Researcher: The target is a STAS/SEC14 domain-containing protein from Pontibacter.

Target sequence: MILYSDHIIRLEYDPACDLLLTSLTVAREYDVKEVRSAFLSIITHVNEYNITSLLLDFTRNTLDLQAGEYKVTVAQLTVGLLQTSLRKVARVSTADPIREEKIASMLQDIQTAVPLPIQVKMFPTKEAALQWLLGA

Starting minibinder: SIEELFNDDSPVEILKIKIKVRKSLVEKLKSLVKKLKAQGGKDPELIEKLTRTIIALQVFVFMFREFIKIANQ

Backbone model:
């Protein structure tokens, strides 16, 4: 069930398992402002629909952000999601090991500073991410 | 509010104040949680909500510190 779709993000809801699937609508460069706009939309819908499982597929963003920008945008997303009932986040990894190391390092920095009550895992495919969110 | 989180472009001195306020609130909430647990933890849903609030405030502090680092570059 599509809850929301615009020129940036598509949000699909599966009420049977309280799952929100999120993806970028077009393969292009999305700047930090567009990424923040997408995150705000995700947080709003996670809260409104009491989502417990979130799939993040931002692999269509061909622009790699600077490490400082990743830290800020991921921290903003984390704060927003902490104020919801969310328990699990599965992120689909890109094929870019430099970009993936930056994102992993940033998440580690947040988790080192503050123990998070949300499980966050990275998966090489959407299918693997879905299997984890649907299983125990 | 979530919209305030994403639209915060405060100058560095204001960010430092926001950090101080949130750190003070964290300590007050930690004390409240400790008191509720000492009274037998009869409202576990409230304790969980307060715990998530404490964590969110700590991530706010982390985020504001990152904003300050970026502004000082």
């Amino acid at each position: 069930m599509i809850l929301y779709s615009d020129h940036i993000i598509r949000l699909e809801y599966d009420p049977a398992c309280d799952l929100l699937l999120t993806s970028l609508t077009v393969a292009r460069e999305y700047d930090v402002k567009e990424v923040r706009s997408a995150f705000l939309s995700i947080i709003t819908h996670v809260n409104e629909y009491n989502i417990t499982s979130l799939l993040l597929d931002f692999t269509r963003n061909t622009l790699d952000l600077q490490a400082g920008e990743y830290k800020v945008t991921v921290a903003q997303l984390t704060v927003g999601l902490l104020q919801t009932s969310l328990r699990k986040v599965a992120r689909v990894s890109t094929a870019d090991p430099i970009r993936e190391e930056k994102i992993a390092s940033m998440l580690q920095d947040i988790q080192t500073a503050v123990p998070l009550p949300i499980q966050v895992k990275m998966f090489p495919t959407k299918e693997a991410a879905l299997q984890w969110l649907l299983g125990a | 509010s979530i919209e305030e989180l994403f639209n915060d472009d405060s100058p560095v001195e204001i960010l430092k104040i926001k950090i101080k306020v949130r750190k003070s609130l964290v300590e007050k909430l930690k004390s409240l949680v400790k008191k509720l647990k000492a009274q037998g933890g009869k409202d576990p849903e409230l304790i969980e909500k307060l715990t998530r609030t404490i964590i969110a405030l700590q991530v706010f502090v982390f985020m504001f510190r990152e904003f300050i680092k970026i502004a000082n570059q």

Modeller: All structures and binding effects here are predicted by computation rather than measured in a laboratory.

Researcher: What does Q58M do? The binder's Q58, in helix 3, rests against target V114.

Modeller: Predicted affinity decreases, so the starting design remains the current lead. The variant has no reliable bound pose, so contacts cannot explain why methionine serves less well than polar glutamine.

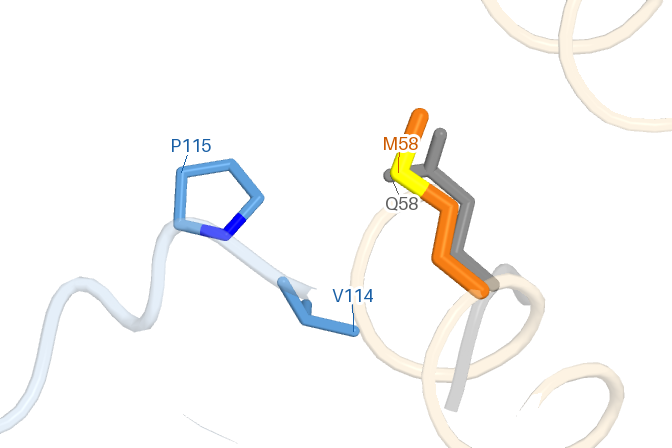
Q58M near target V114 and P115, with the old side chain in gray, the new one in orange and target residues in blue. Each close-up shows one of several predicted models, with close polar atoms joined by dashes; the description keeps to bonds found in a majority of the models.

Researcher: Further along helix 3, E66 lies against target K71. How does E66L fare?

Modeller: It lowers predicted affinity and is set aside. The binding geometry is uncertain, but removing a negative charge beside a lysine is a plausible cost.

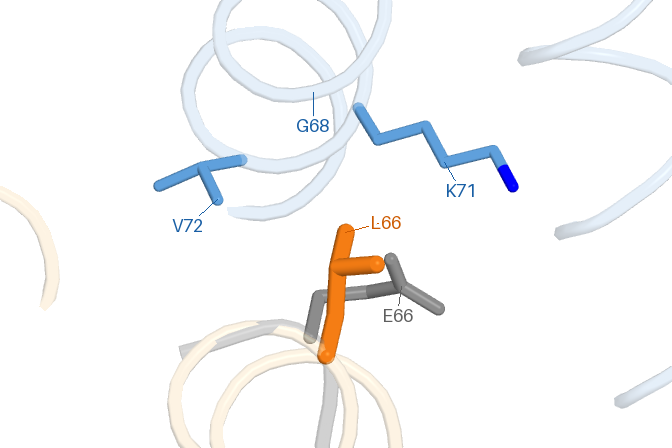
E66L with target G68, K71 and V72, the variant overlaid on the earlier design's pose.

Researcher: In binder helix 1, F6 touches target R36, F39, I43 and Q76. What about F6L?

Modeller: Predicted affinity is about the same, and F6 stays. Leucine reaches only Q76, while binder M63 gains target V72 and binder R52 switches a backbone hydrogen bond from target L86 to L82. The ring's wider reach seems dispensable here.

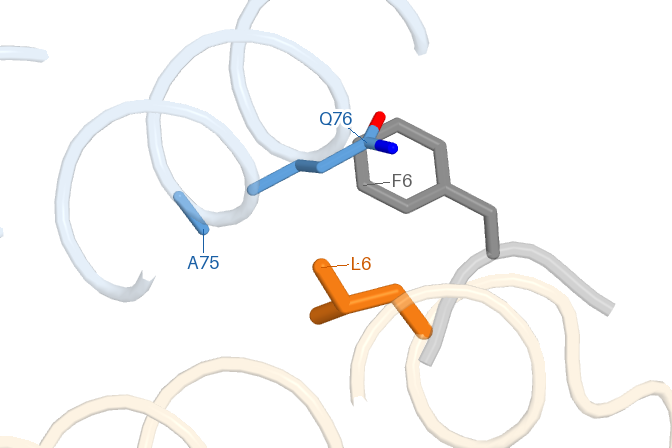
F6L with target A75 and Q76, the old binder overlaid on the new pose.

Researcher: R52F+F62L changes helix 3. R52 hydrogen-bonds to the target backbone at T84 and L86 and touches P117, while F62 meets target A75, D109 and I110. What happens?

Modeller: Predicted affinity decreases, and neither edit is kept. No dependable pose emerges. A phenylalanine side chain cannot make arginine's hydrogen bonds, and leucine offers less surface than a ring, so either edit could be responsible.

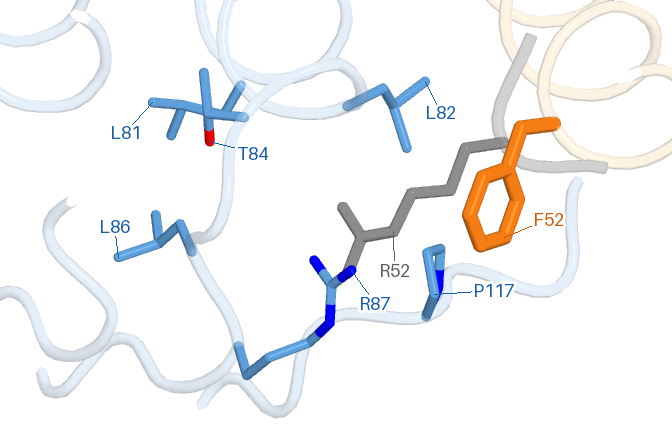
R52F with target L81, L82, T84, L86, R87 and P117.

Researcher: And I55Y? This helix 3 isoleucine sits against target L82, V114 and P117.

Modeller: Predicted affinity increases, making this variant the current lead. Tyrosine keeps those partners and adds target P115, so its broad ring probably covers the nonpolar loop more fully. Elsewhere, binder E48 gains a salt bridge to target R87, and binder F6 gains a backbone hydrogen bond to target R36 while losing F39.

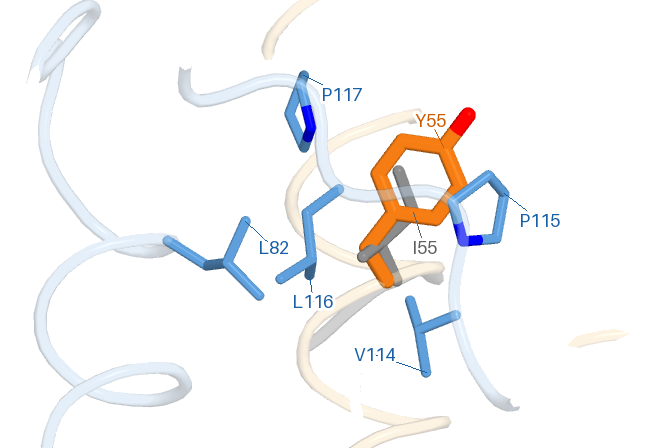
I55Y with target L82, V114, P115, L116 and P117.

Researcher: What does R52N+F60W do? R52 bonds to the target backbone at T84 and L86, touches S85 and P117, and lies near the like-charged R87. F60, also in helix 3, contacts target V79.

Modeller: The pair reduces predicted affinity and is dropped. N52 has only a backbone hydrogen bond to target Q83, while W60 still meets V79. Asparagine may be too short to hold the loop, though tryptophan's bulk could also contribute.

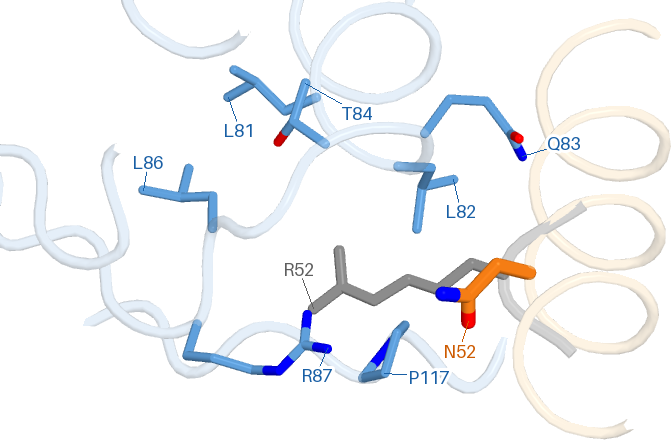
R52N with target L81, L82, Q83, T84, L86, R87 and P117.

Researcher: In the current lead, F62 sits among target K71, A75, D109, I110 and A113. What follows from F62S?

Modeller: A large decrease in predicted affinity, with no trustworthy pose. Small, polar serine presumably leaves bare the surface that the ring covers.

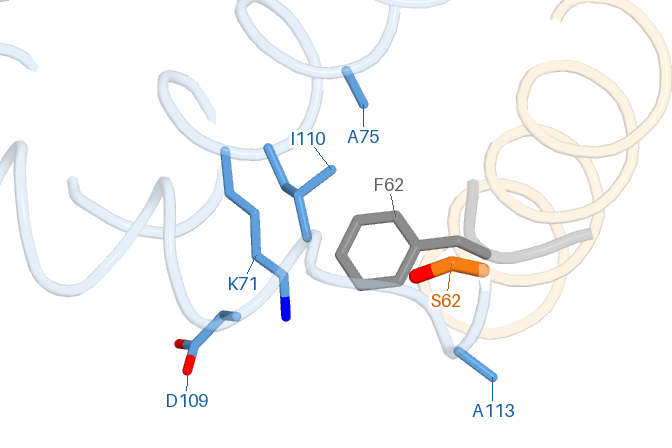
F62S with target K71, A75, D109, I110 and A113.

Researcher: How about F62E, replacing the same ring beside target K71 and D109?

Modeller: Predicted affinity falls sharply, and the binder cannot be placed with confidence. Glutamate could in principle pair with K71, but burying a charge near target I110 and the acidic D109 probably costs more.

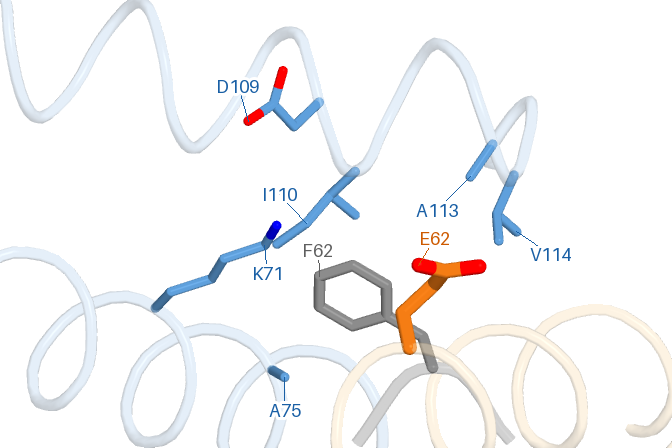
F62E with target K71, A75, D109, I110, A113 and V114.

Researcher: And F62K, which puts a positive charge among those neighbors?

Modeller: This too greatly decreases predicted affinity and leaves the pose unresolved, so F62 stays. With both charges disfavored, the patch appears to need nonpolar bulk despite its charged residues.

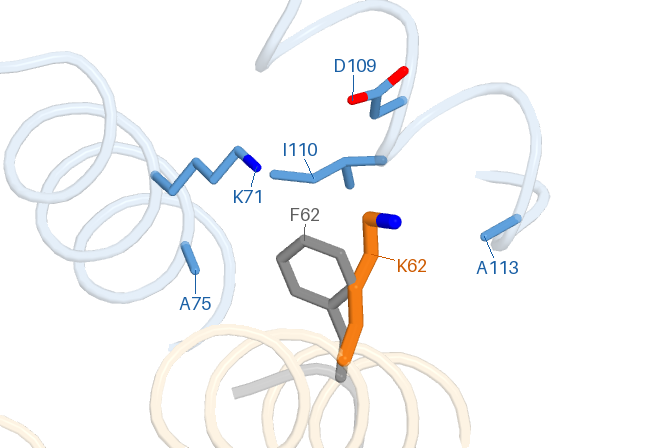
F62K with target K71, A75, D109, I110 and A113.

Researcher: L5, in binder helix 1, touches target V79 and makes a backbone hydrogen bond to Q76. What does L5V change?

Modeller: Predicted affinity hardly moves, and L5 is retained. Valine keeps the hydrogen bond and leans on Q76 instead of V79, while binder F6 loses its bond to target R36. The position seems tolerant of a smaller hydrophobic residue.

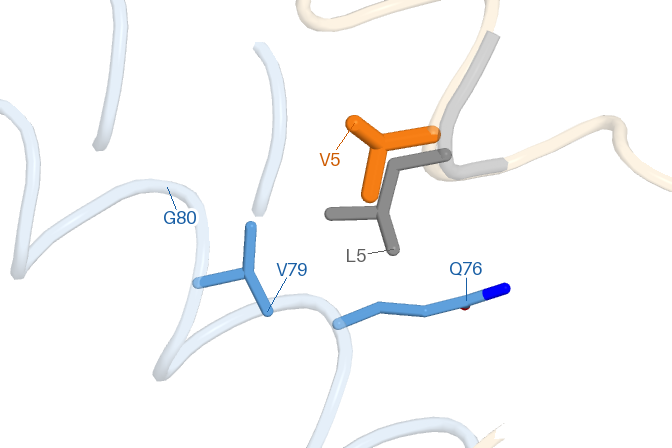
L5V with target Q76, V79 and G80.

Researcher: Consider E45K+F60M in helix 3. E45 has no stable contact with the target, and F60 lies against target V79.

Modeller: Predicted affinity increases greatly, and both edits join I55Y in the current lead. K45 has no stable partner either, and M60 still touches V79. Binder R52 adds hydrogen bonds to the target backbone at L81 and L82, while binder F6 regains target F39 and loses its bond to R36. Flexible methionine may let the helix settle better, or the charge reversal may help indirectly. Their contributions cannot be separated.

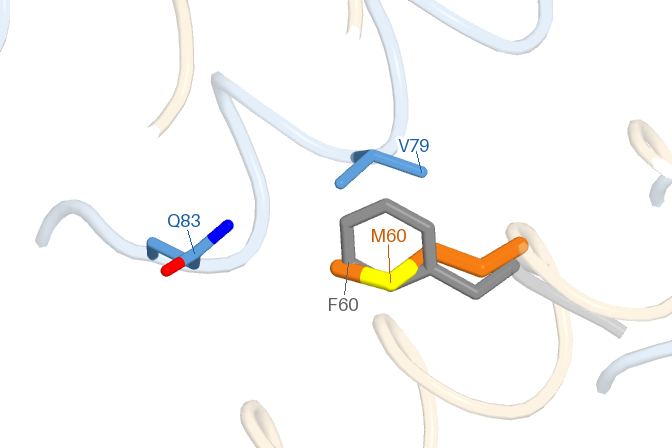
F60M with target V79 and Q83.

Researcher: F62 now contacts target A75, D109 and I110. How does F62D compare?

Modeller: Predicted affinity drops steeply, so the current lead stands. Aspartate only grazes target D109, I110 and Q111, and binder V59 loses target V114. Lost nonpolar packing and repulsion from D109 are likely causes.

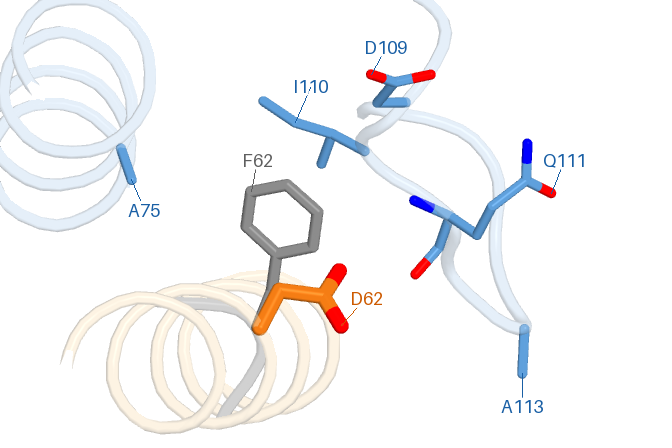
F62D with target A75, D109, I110, Q111 and A113.

Researcher: What about R52M+E66A? R52 bonds to the target backbone at L81, L82, T84 and L86, and E66 rests on target K71.

Modeller: The variant has lower predicted affinity and is not carried forward. M52 touches target P117 but makes none of those bonds, and A66 scarcely reaches target K71 and V72. Both edits remove polar groups that may matter, so neither takes the blame alone.

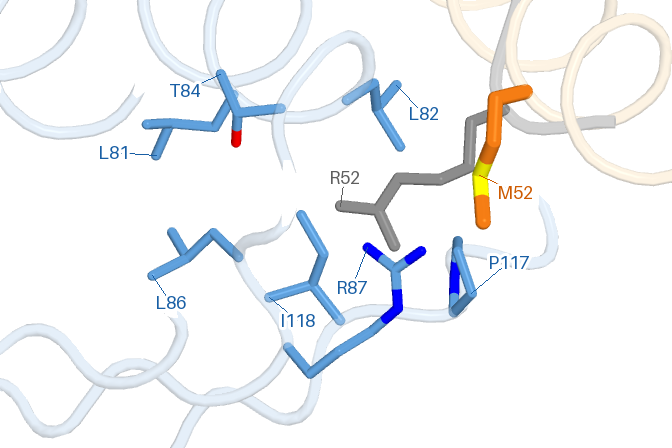
R52M with target L81, L82, T84, L86, R87, P117 and I118.

Researcher: F6L+E66K replaces the ring against target R36, F39, I43 and Q76, and the acid against target K71. What is the result?

Modeller: A decrease in predicted affinity, leaving the current lead in place. L6 keeps only Q76, and K66 leaves K71 and just brushes target D109. Since F6L alone is roughly neutral in the starting design, suspicion falls on placing a positive charge beside K71, although the background differs.

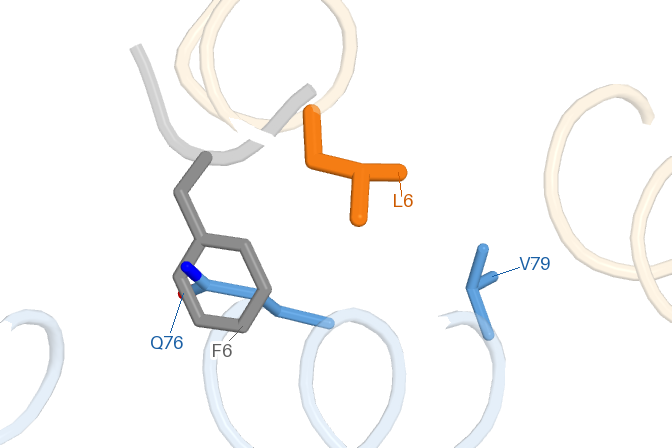
F6L with target Q76 and V79, the old binder overlaid on the new pose.

Researcher: And R52M+Y55V? R52 has those same backbone bonds, and Y55 covers target L82, V114, P115 and P117.

Modeller: Predicted affinity decreases greatly, and both edits are discarded. M52 contacts L82 and P117 without hydrogen bonding, and V55 reaches only L82 and V114. The binder probably loosens its hold on two neighboring target loops at once.

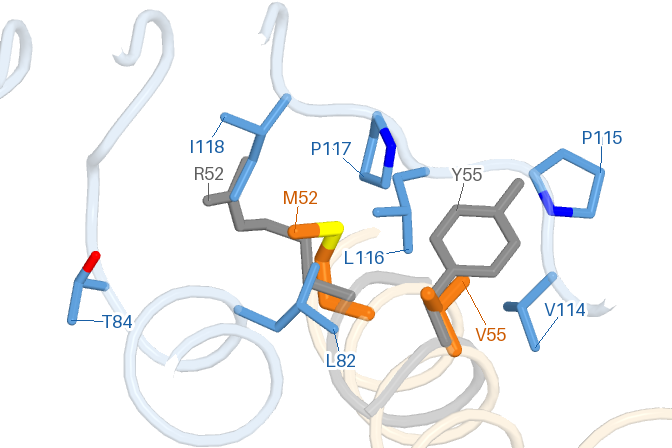
R52M+Y55V with target L82, T84, V114, P115, L116, P117 and I118.

Researcher: E66D shortens the acid that lies against target K71. Does that matter?

Modeller: Predicted affinity is essentially unchanged, so E66 remains. Aspartate still touches K71 and forms a salt bridge with it, amid mixed contact gains and losses elsewhere. Charge seems to matter more than length here.

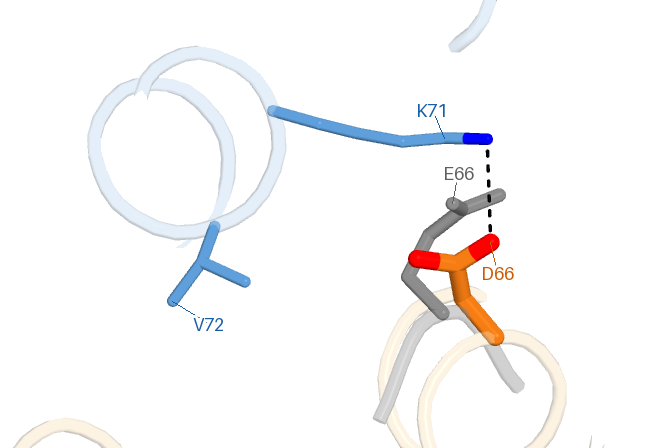
E66D with target K71 and V72.

Researcher: What comes of E48D+E66I? In helix 3, E48 forms a salt bridge with target R87, and E66 contacts target K71.

Modeller: There is a large loss of predicted affinity, and neither edit is adopted. D48 keeps its salt bridge and I66 still touches K71, but binder F62 trades target A75 for M106, and binder R52 loses its bond to target L81. Losing the acid at 66 fits the other variants there, though the shorter D48 may also pull the helix out of place.

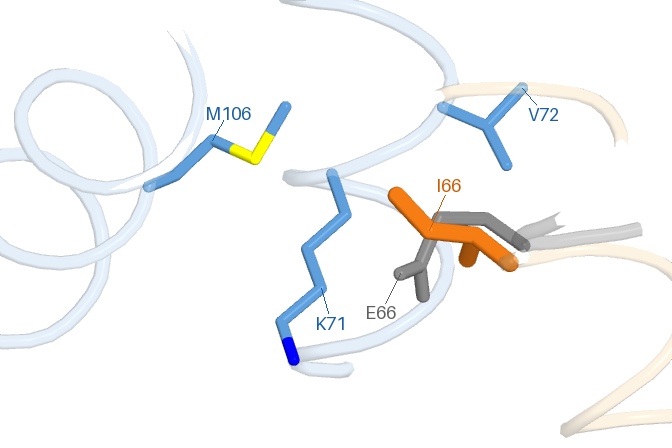
E66I with target K71, V72 and M106.

Researcher: F67, near the end of helix 3, rests on target V72. How does F67K fare?

Modeller: Predicted affinity rises substantially, and this becomes the current lead. Lysine still contacts V72, presumably through its carbon chain. Binder F62 gains target A113, binder M63 gains V72, and binder E66 forms a salt bridge with target K71. A slimmer, flexible side chain may let this end of the helix sit closer.

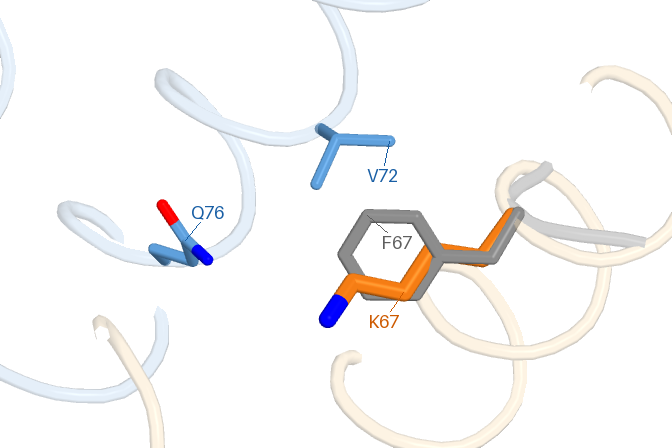
F67K with target V72 and Q76.

Researcher: What about L5F, enlarging the binder leucine that touches target V79?

Modeller: Predicted affinity holds about level, and L5 is kept. Phenylalanine reaches both target Q76 and V79, and binder F6 gains a backbone hydrogen bond to Q76, while binder I2 loses target G80. As with valine, size seems to make little difference.

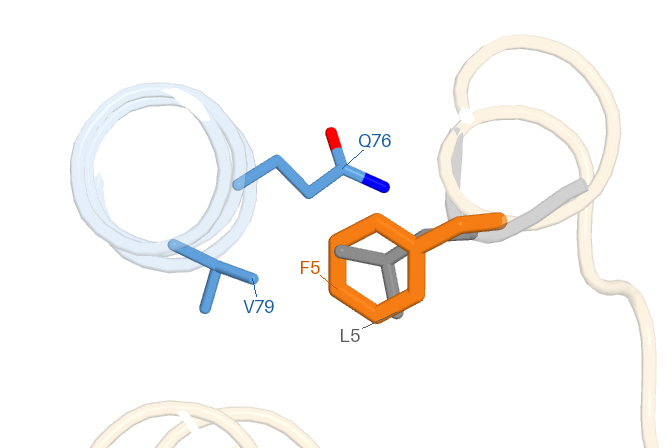
L5F with target Q76 and V79.

Researcher: Which design ranks highest overall?

Modeller: The one carrying E45K+I55Y+F60M+F67K, whose predicted affinity is far above the start's and whose interface is modelled with confidence.

Final sequence: SIEELFNDDSPVEILKIKIKVRKSLVEKLKSLVKKLKAQGGKDPKLIEKLTRTIYALQVMVFMFREKIKIANQ

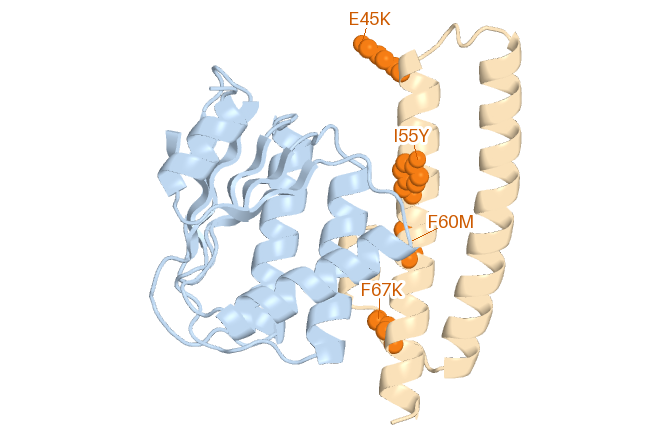
The whole final complex, with the target in pale blue, the binder in pale orange and the side chains changed by E45K+I55Y+F60M+F67K as orange spheres.

Researcher: What does this target want from a binder?

Modeller: The predictions favor an interface carried by binder helix 3, with a nonpolar center and polar anchors on either side. In the center, they favor phenylalanine at 62 against target A75 and I110, and tyrosine at 55 across target L82, V114, P115 and P117. Binder V59 and M63 pack alongside, though no variant tests them.

On one side, they favor arginine at 52 bonding to the target backbone, although it only ever changes together with another residue. Nearby, binder E48 pairs with target R87. On the other side, they favor either acid at 66 beside target K71, and lysine over phenylalanine at 67. Methionine at 60 and lysine at 45 are supported only as a pair. Helix 1 appears more forgiving, accepting valine or phenylalanine at 5 and, as a lone edit, leucine at 6.

The changes to avoid, on these predictions, are small polar or charged residues at 62, nonpolar or positive residues at 66, methionine at 58, and giving up R52, especially while also shrinking Y55.